Biochemist: The target is a stress-response A/B barrel domain-containing protein from Burkholderiales.

Target sequence: MTIRHVVLWRLHQPTEAERFAQELRSCAGIVPGMLGFEVAARSAHIDGSADVCLIASFADEAALRAYEQHPLHRRVSAALAPVRRERHAMDFEVPA

Starting minibinder: SSEEEERRLEEFGERVYPRLSPREFRNLNAILFAIARENGEEDVVRFADSLTAAISDPEAREFLRRRFAGFPPEVREALEEILAALAR

Predicted starting complex, target first:
């Protein structure tokens, strides 16, 4: 079973969504067992309530935990924390 | 803890960002992202605490300016604009 990690953010200033997304992309591939890592700012011509989405896949729960505790992830997360109004996350198992 | 630090940073953002123009918002983000890339999360938290203190305390404001004296002129100018905005 792989782990899917989905996060949605709303930002204080929605026009900063692409910059926010670019900072998140620096975390791509930082741990063994990261099988997928996709980040997108909301497309301007498609309505939605969230500004940025991250969808990542991990080989197992240990890989997810290593990602969350990785020094680069912690630095990026700290810089992004003031920028976001809301953060909603869901981690779930998926058939391999 | 990392979770408590992020909550503090979220509260900082809620206090500061509504008071900024879009340009000041972008400038603050650029400063935070630069600190995170070159330093560490502890320095991001330290900067946020210093800026928060600088809102209401002129001595803290001068201390923050001195910490940034060696930074590029555009960064120092951006910081001054943010401080002026938060003093309003």

Structural biologist: Every structure and outcome here is a computed view of the interface, with no laboratory measurement behind it.

Biochemist: The first mutant is N39L, in the binder's second helix, where the asparagine only grazes target R75. Which way would predicted binding move?

Structural biologist: Upward, so it becomes the incumbent, the design to beat. Leucine also just grazes R75, and binder R26 loses its packing against target E16. The contacts don't explain the gain.

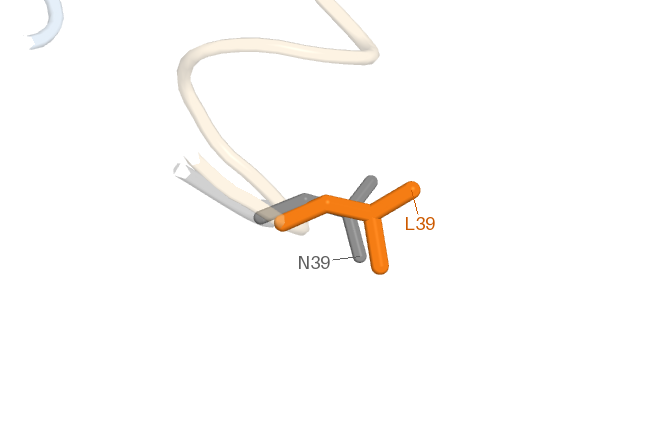
N39L, with no target residue close enough to draw; close-ups show old side chains gray, new ones orange and target residues blue. Dashes in these pictures mark polar contacts in a single prediction; the text follows the consensus of the predictions, so the two can differ.

Biochemist: Now E6D/F25Y/F33M/E41N. Binder E6 touches target S77 and R84; F25 meets Q13 and E16; F33 meets R19, E23, A79 and L80; E41 meets R74 and A78. True or false: predicted binding weakens?

Structural biologist: True, greatly. Y25 gains a hydrogen bond to the backbone of target V83, but D6 loses target S77, M33 covers less surface, and N41 trades the salt bridge to target R74 for hydrogen bonds. Those losses may outweigh the gains, though no single replacement can be blamed.

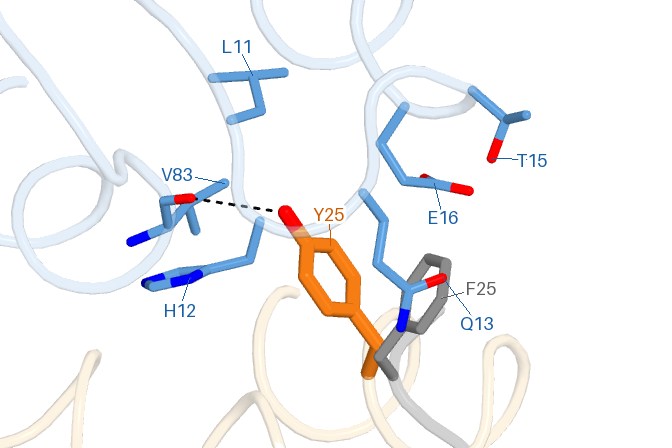
F25Y with target H12, Q13, E16 and V83.

Biochemist: G13, in the binder's first helix, lies lightly against target H12 and P82. Does G13F help or hurt?

Structural biologist: It hurts predicted binding badly, leaving no reliable bound arrangement. Glycine probably lets the helix approach the target closely, with no room for a ring.

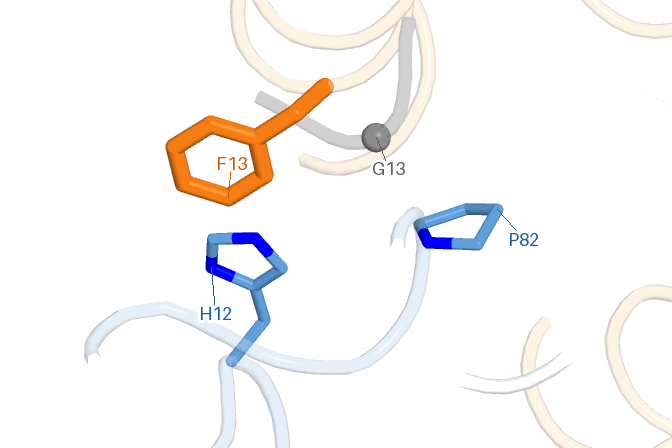
G13F with target H12 and P82.

Biochemist: F68, in the binder's fourth helix, has no lasting target contact. How would you characterise F68G?

Structural biologist: Severely impaired binding is predicted. Glycine makes no contact either, but binder E6, N29 and F33 each lose one. Removing a large ring and adding flexibility may unsettle the fold supporting them.

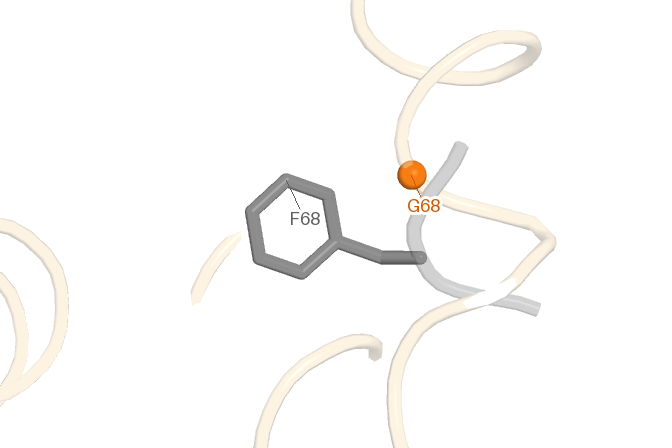
F68G, with no target residue close enough to draw.

Biochemist: Take R26A/F33M/L39R/E41D. Binder R26 and L39 skim target E16 and R75 respectively, F33 lies on the target patch around L80, and E41 pairs with target R74. Where would binding go?

Structural biologist: Up, by prediction, and this becomes the incumbent. M33 packs against target E23, A79 and L80, D41 keeps the salt bridge, and A26 and R39 remain peripheral. Binder R37 takes over from A36 in making a backbone hydrogen bond with target R75. The credit belongs to the set.

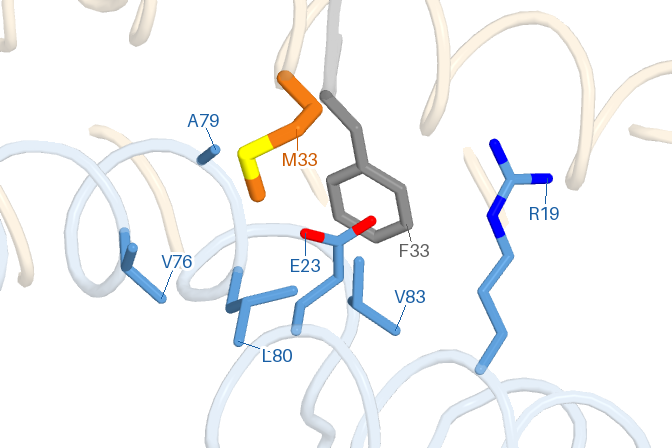
F33M with target R19, E23, V76, A79, L80 and V83.

Biochemist: In L9S/L32W, binder L9 starts against target A78, A81 and P82, and L32 against A79 and P82. True or false: this mutant should bind less tightly?

Structural biologist: True, far less, with no dependable docking predicted. Leucines suit that nonpolar stretch of target helix. Serine may leave a gap and tryptophan may crowd it, but their effects can't be separated.

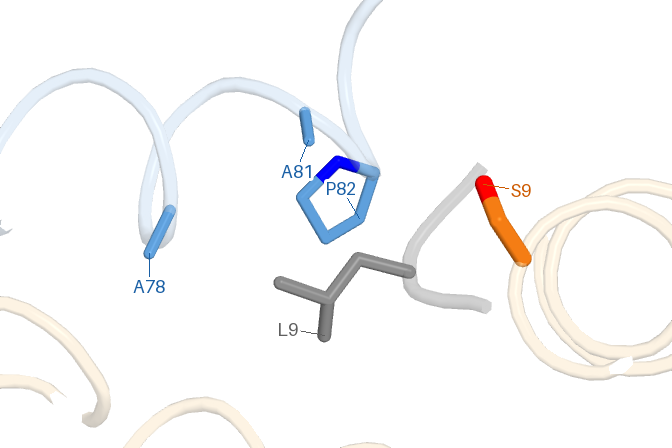
L9S overlaid on the earlier design's pose, with target A78, A81 and P82.

Biochemist: Does L9Y alone, on those same two target alanines and proline, help or hurt?

Structural biologist: It hurts heavily in the prediction, and the binder finds no convincing position. Tyrosine's long, rigid, hydroxyl-tipped side chain probably fits poorly where leucine nestles.

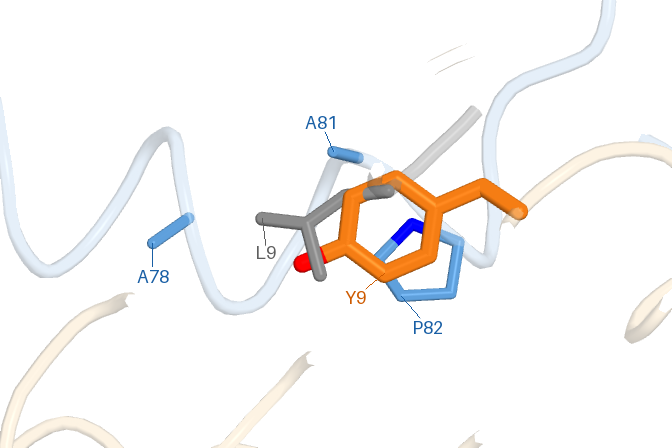
L9Y with target A78, A81 and P82.

Biochemist: V44, in the binder's third helix, rests on target A78. What is the outcome of V44T?

Structural biologist: Sharply impaired binding is expected, and the placement becomes uncertain. Threonine has nearly valine's shape, so the likely trouble is a hydroxyl in nonpolar surroundings, at the interface or within the binder.

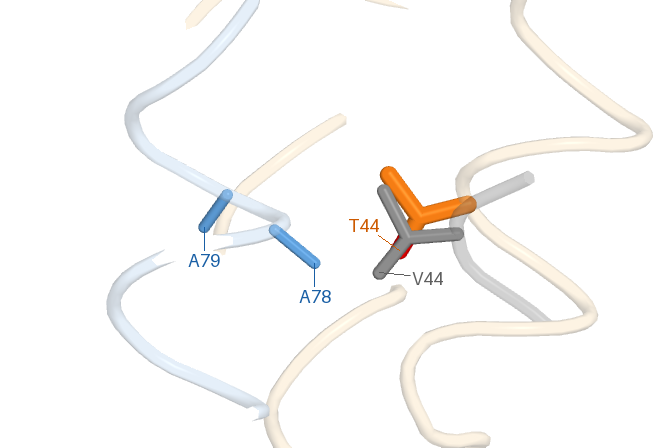
V44T with target A78 and A79.

Biochemist: Binder A26 brushes target E16 and R19. If the incumbent acquires A26E, which way does binding move?

Structural biologist: Downward, the prediction says. The new carboxylate sits near target E16, so repulsion between like charges is the probable cost.

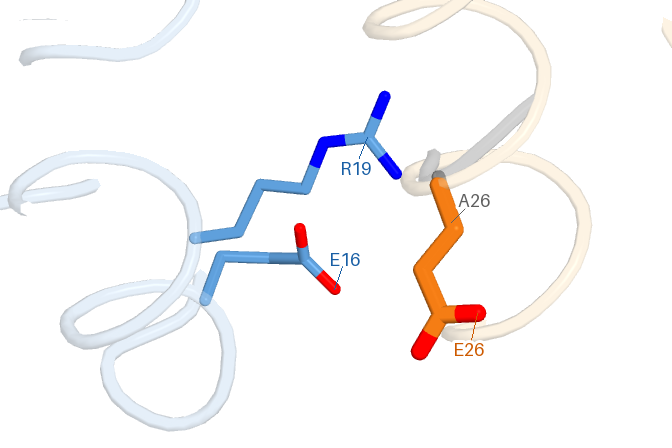
A26E with target E16 and R19.

Biochemist: Consider E14R/D41E. Binder E14 hardly reaches target H12, while D41 packs and pairs with target R74. True or false: predicted binding is weaker?

Structural biologist: False; it is tighter, and both replacements enter the incumbent. R14 packs against target H12 and E41 retains the salt bridge. Binder E6 gains a hydrogen bond to target S77 and M33 reaches target V76, though V44 leaves target A78. Longer side chains may seat the binder better, but either replacement could be responsible.

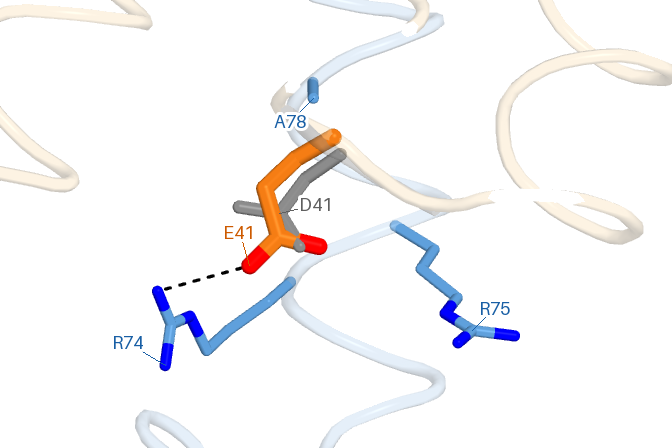
D41E with target R74, R75 and A78.

Biochemist: Binder M33 now touches target E23, V76, A79 and L80. Does reverting with M33F help or hurt?

Structural biologist: It hurts predicted binding. The ring picks up target R19 but loses V76, and binder R37 loses its hydrogen bond to target S26. Flexible methionine seems to follow this surface better.

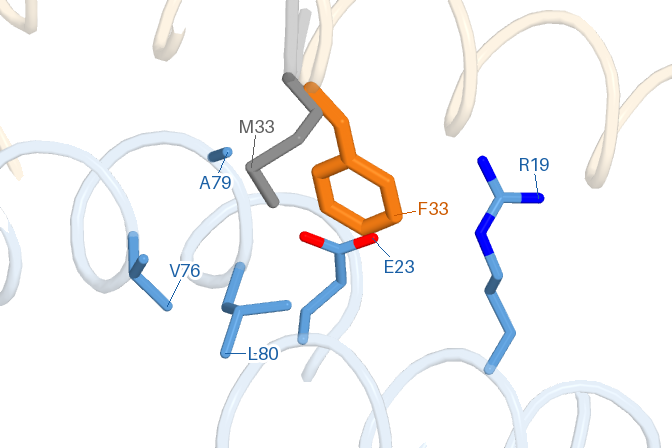
M33F with target R19, E23, V76, A79 and L80.

Biochemist: Binder E10 lies against target A81 and forms a salt bridge with R84. How would you describe E10D?

Structural biologist: Predicted binding is much impaired, with no trustworthy complex. Aspartate keeps the charge but is one methylene shorter, so reach probably matters here.

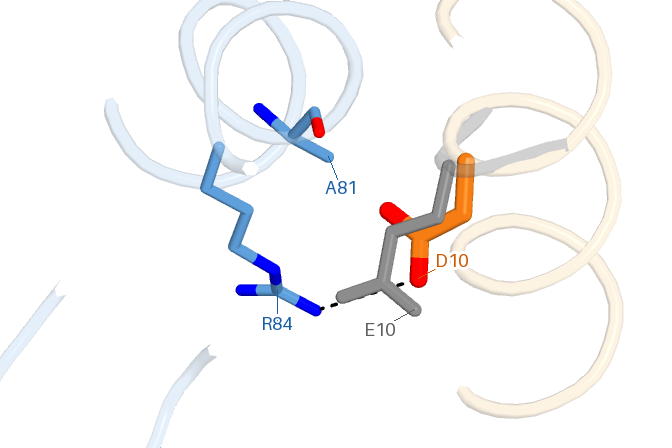
E10D with target A81 and R84.

Biochemist: Back to binder G13, beside target H12 and P82. Where would G13N take binding?

Structural biologist: Steeply down in the prediction, with no settled docking. Since both a modest polar side chain and a large aromatic one fare so poorly, lack of space is the simplest inference.

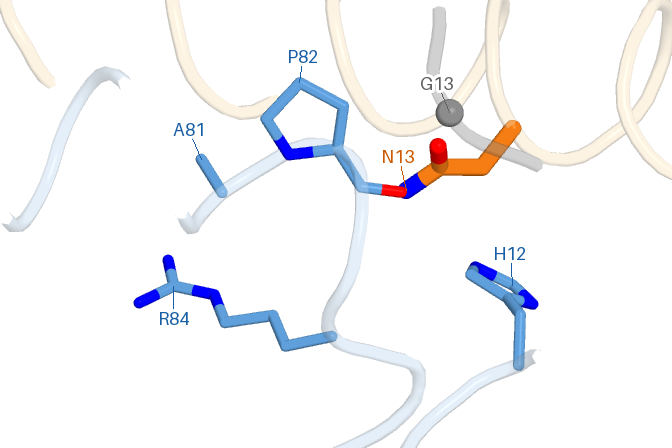
G13N with target H12, A81, P82 and R84.

Biochemist: Y17, in the binder's first helix, spans target H12, P82 and V83. True or false: Y17V should bind less tightly?

Structural biologist: True, much less by prediction. Valine touches target H12 and Q13, with a backbone hydrogen bond to the latter, but loses P82 and V83. Binder F25 and M33 also shed contacts. The ring apparently bridges a distance that valine cannot.

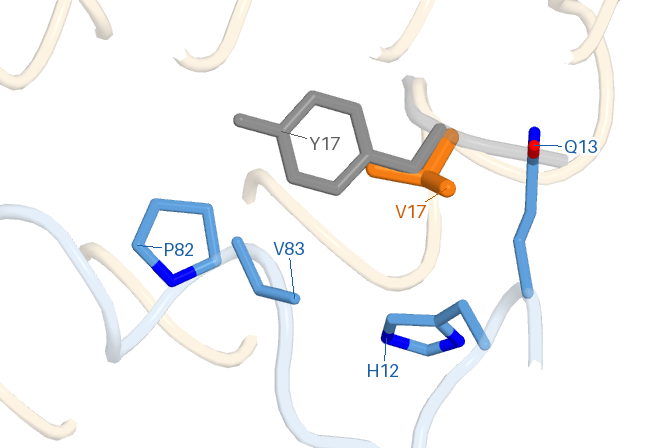
Y17V with target H12, Q13, P82 and V83.

Biochemist: Next is L9K/Y17L. Binder L9 sits on target A78 and P82, and Y17 on H12, P82 and V83. Help or harm?

Structural biologist: Serious predicted harm; the binder can't be placed reliably. Putting a charge on a nonpolar patch and removing the bridging ring could each contribute.

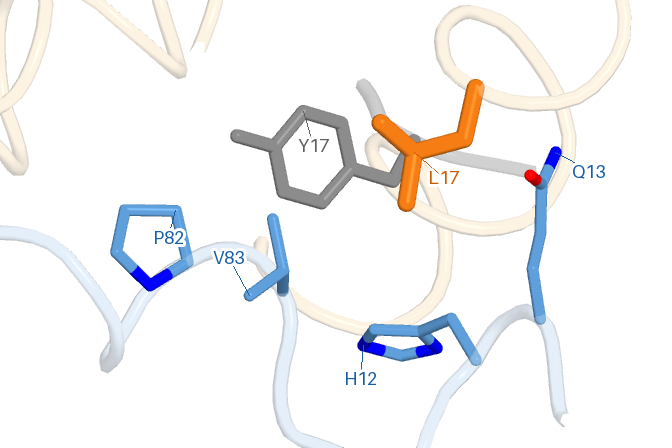
Y17L with target H12, Q13, P82 and V83.

Biochemist: S21, in a binder loop, just skims target Q13. What is the outcome of S21A?

Structural biologist: Predicted binding is about unchanged, so the incumbent stays. Alanine makes no persistent contact, while binder N29 gains a hydrogen bond to target E16. The serine's hydroxyl seems to contribute little.

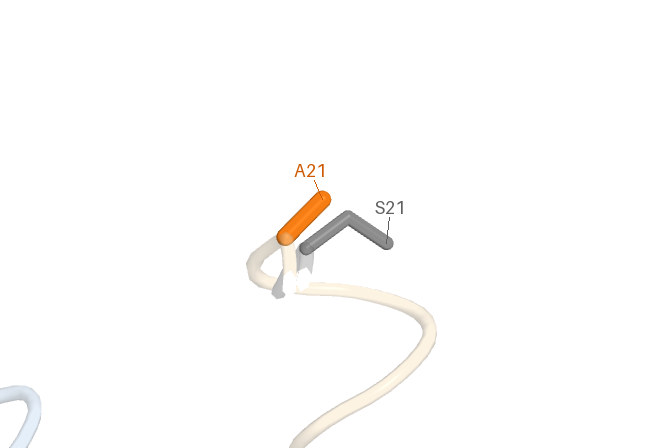
S21A, with no target residue close enough to draw.

Biochemist: Suppose the incumbent acquires E6L/Y17F/S21P/F25L. Binder E6 engages target S77, A81 and R84, Y17 and F25 share target H12 and V83, and S21 skims target Q13. Which way does binding go?

Structural biologist: Far down, by prediction, without a credible bound position. Leucine cannot make E6's salt bridge or hydrogen bond, but the missing tyrosine hydroxyl, the stiffened loop or the change at 25 could also matter.

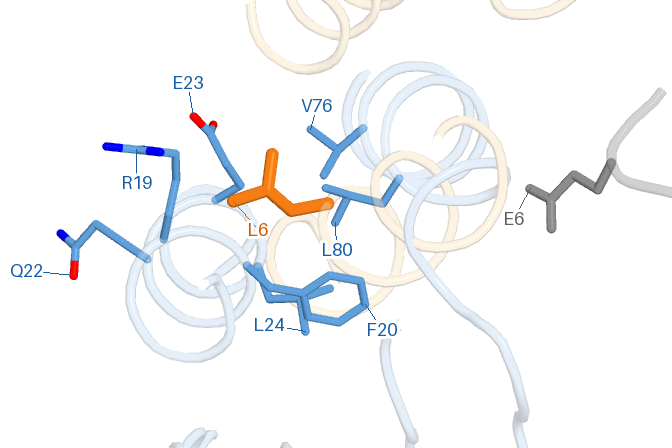
E6L overlaid on the earlier design's pose, with target residues including R19, E23, V76 and L80.

Biochemist: In F12Q/A26S, binder F12 starts on target P82, and A26 at the edge of target E16 and R19. True or false: predicted binding weakens?

Structural biologist: True. S26 hydrogen-bonds to target R19, and binder N29 and V44 gain contacts, but Q12 has no steady hold on the target. Losing aromatic packing on the proline is a plausible cause, though this pair doesn't isolate it.

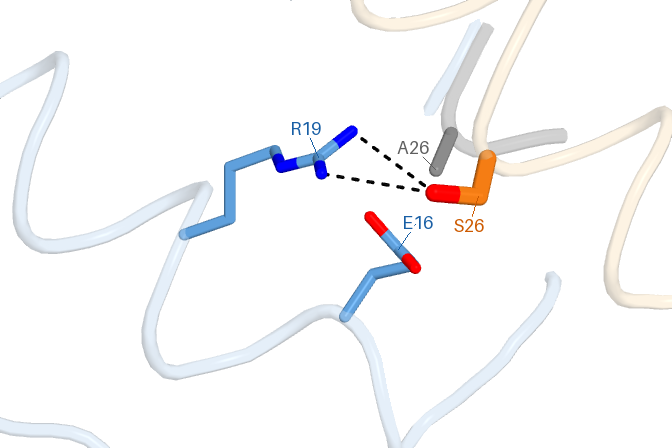
A26S with target E16 and R19.

Biochemist: F25, in the binder's second helix, covers target H12, Q13, E16 and V83. Does F25S help or hurt?

Structural biologist: It helps predicted binding and becomes the incumbent. Serine keeps only target Q13, and binder R14 leaves target H12. However, binder P22 now packs against target Q13, while A26 packs against target E16 and N29 hydrogen-bonds to it. Removing the ring may let this end of the helix settle closer.

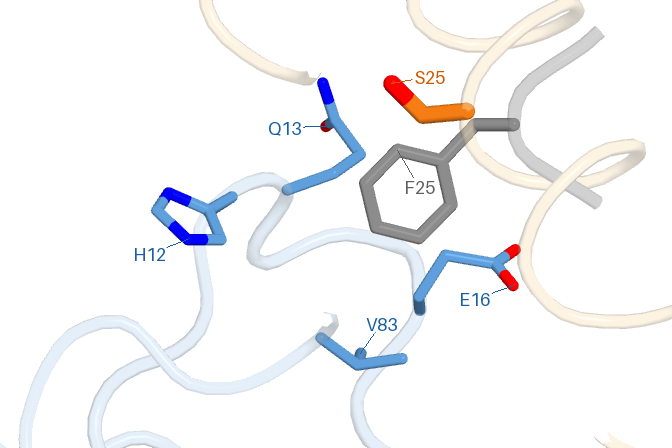
F25S with target H12, Q13, E16 and V83.

Biochemist: Which design is best overall?

Structural biologist: That one, carrying E14R/F25S/R26A/F33M/N39R relative to the start, with position 41 back at glutamate. Its interface is confidently modelled, and its predicted binding is far better than the starting design's.

Final sequence: SSEEEERRLEEFGRRVYPRLSPRESANLNAILMAIARERGEEDVVRFADSLTAAISDPEAREFLRRRFAGFPPEVREALEEILAALAR

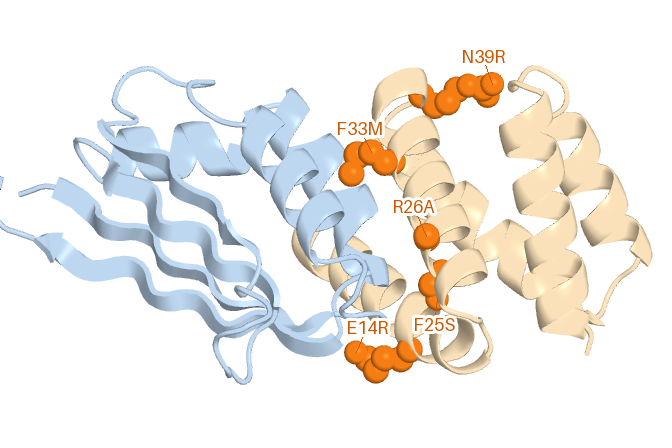
The final complex, with the target pale blue, the binder pale orange and side chains that differ from the start as orange spheres.

Biochemist: What does this target want from a binder?

Structural biologist: The predictions favor close nonpolar packing along target A78 to V83. That means leucine at binder 9, tyrosine at 17, methionine over phenylalanine at 33, and glycine at 13 to leave room. L32 and F12 also cover target P82, though they change only alongside other replacements.

Around that patch, they favor acidic side chains facing target arginines: binder E6 and E10 toward R84, and E41 toward R74. Position 10 appears to need glutamate's length, whereas 41 keeps its salt bridge with aspartate too. Binder R37 supplies the positive partner for target E23. Near target Q13 and E16, small residues at binder 25 and 26 are favored, with N29 providing a hydrogen bond.

The changes to avoid, by these predictions, are added bulk at binder 13, tyrosine at 9, valine at 17 and a negative charge at 26. Binder V44 and F68 are also best kept, probably because they support the fold, even though neither packs against the target in the final model.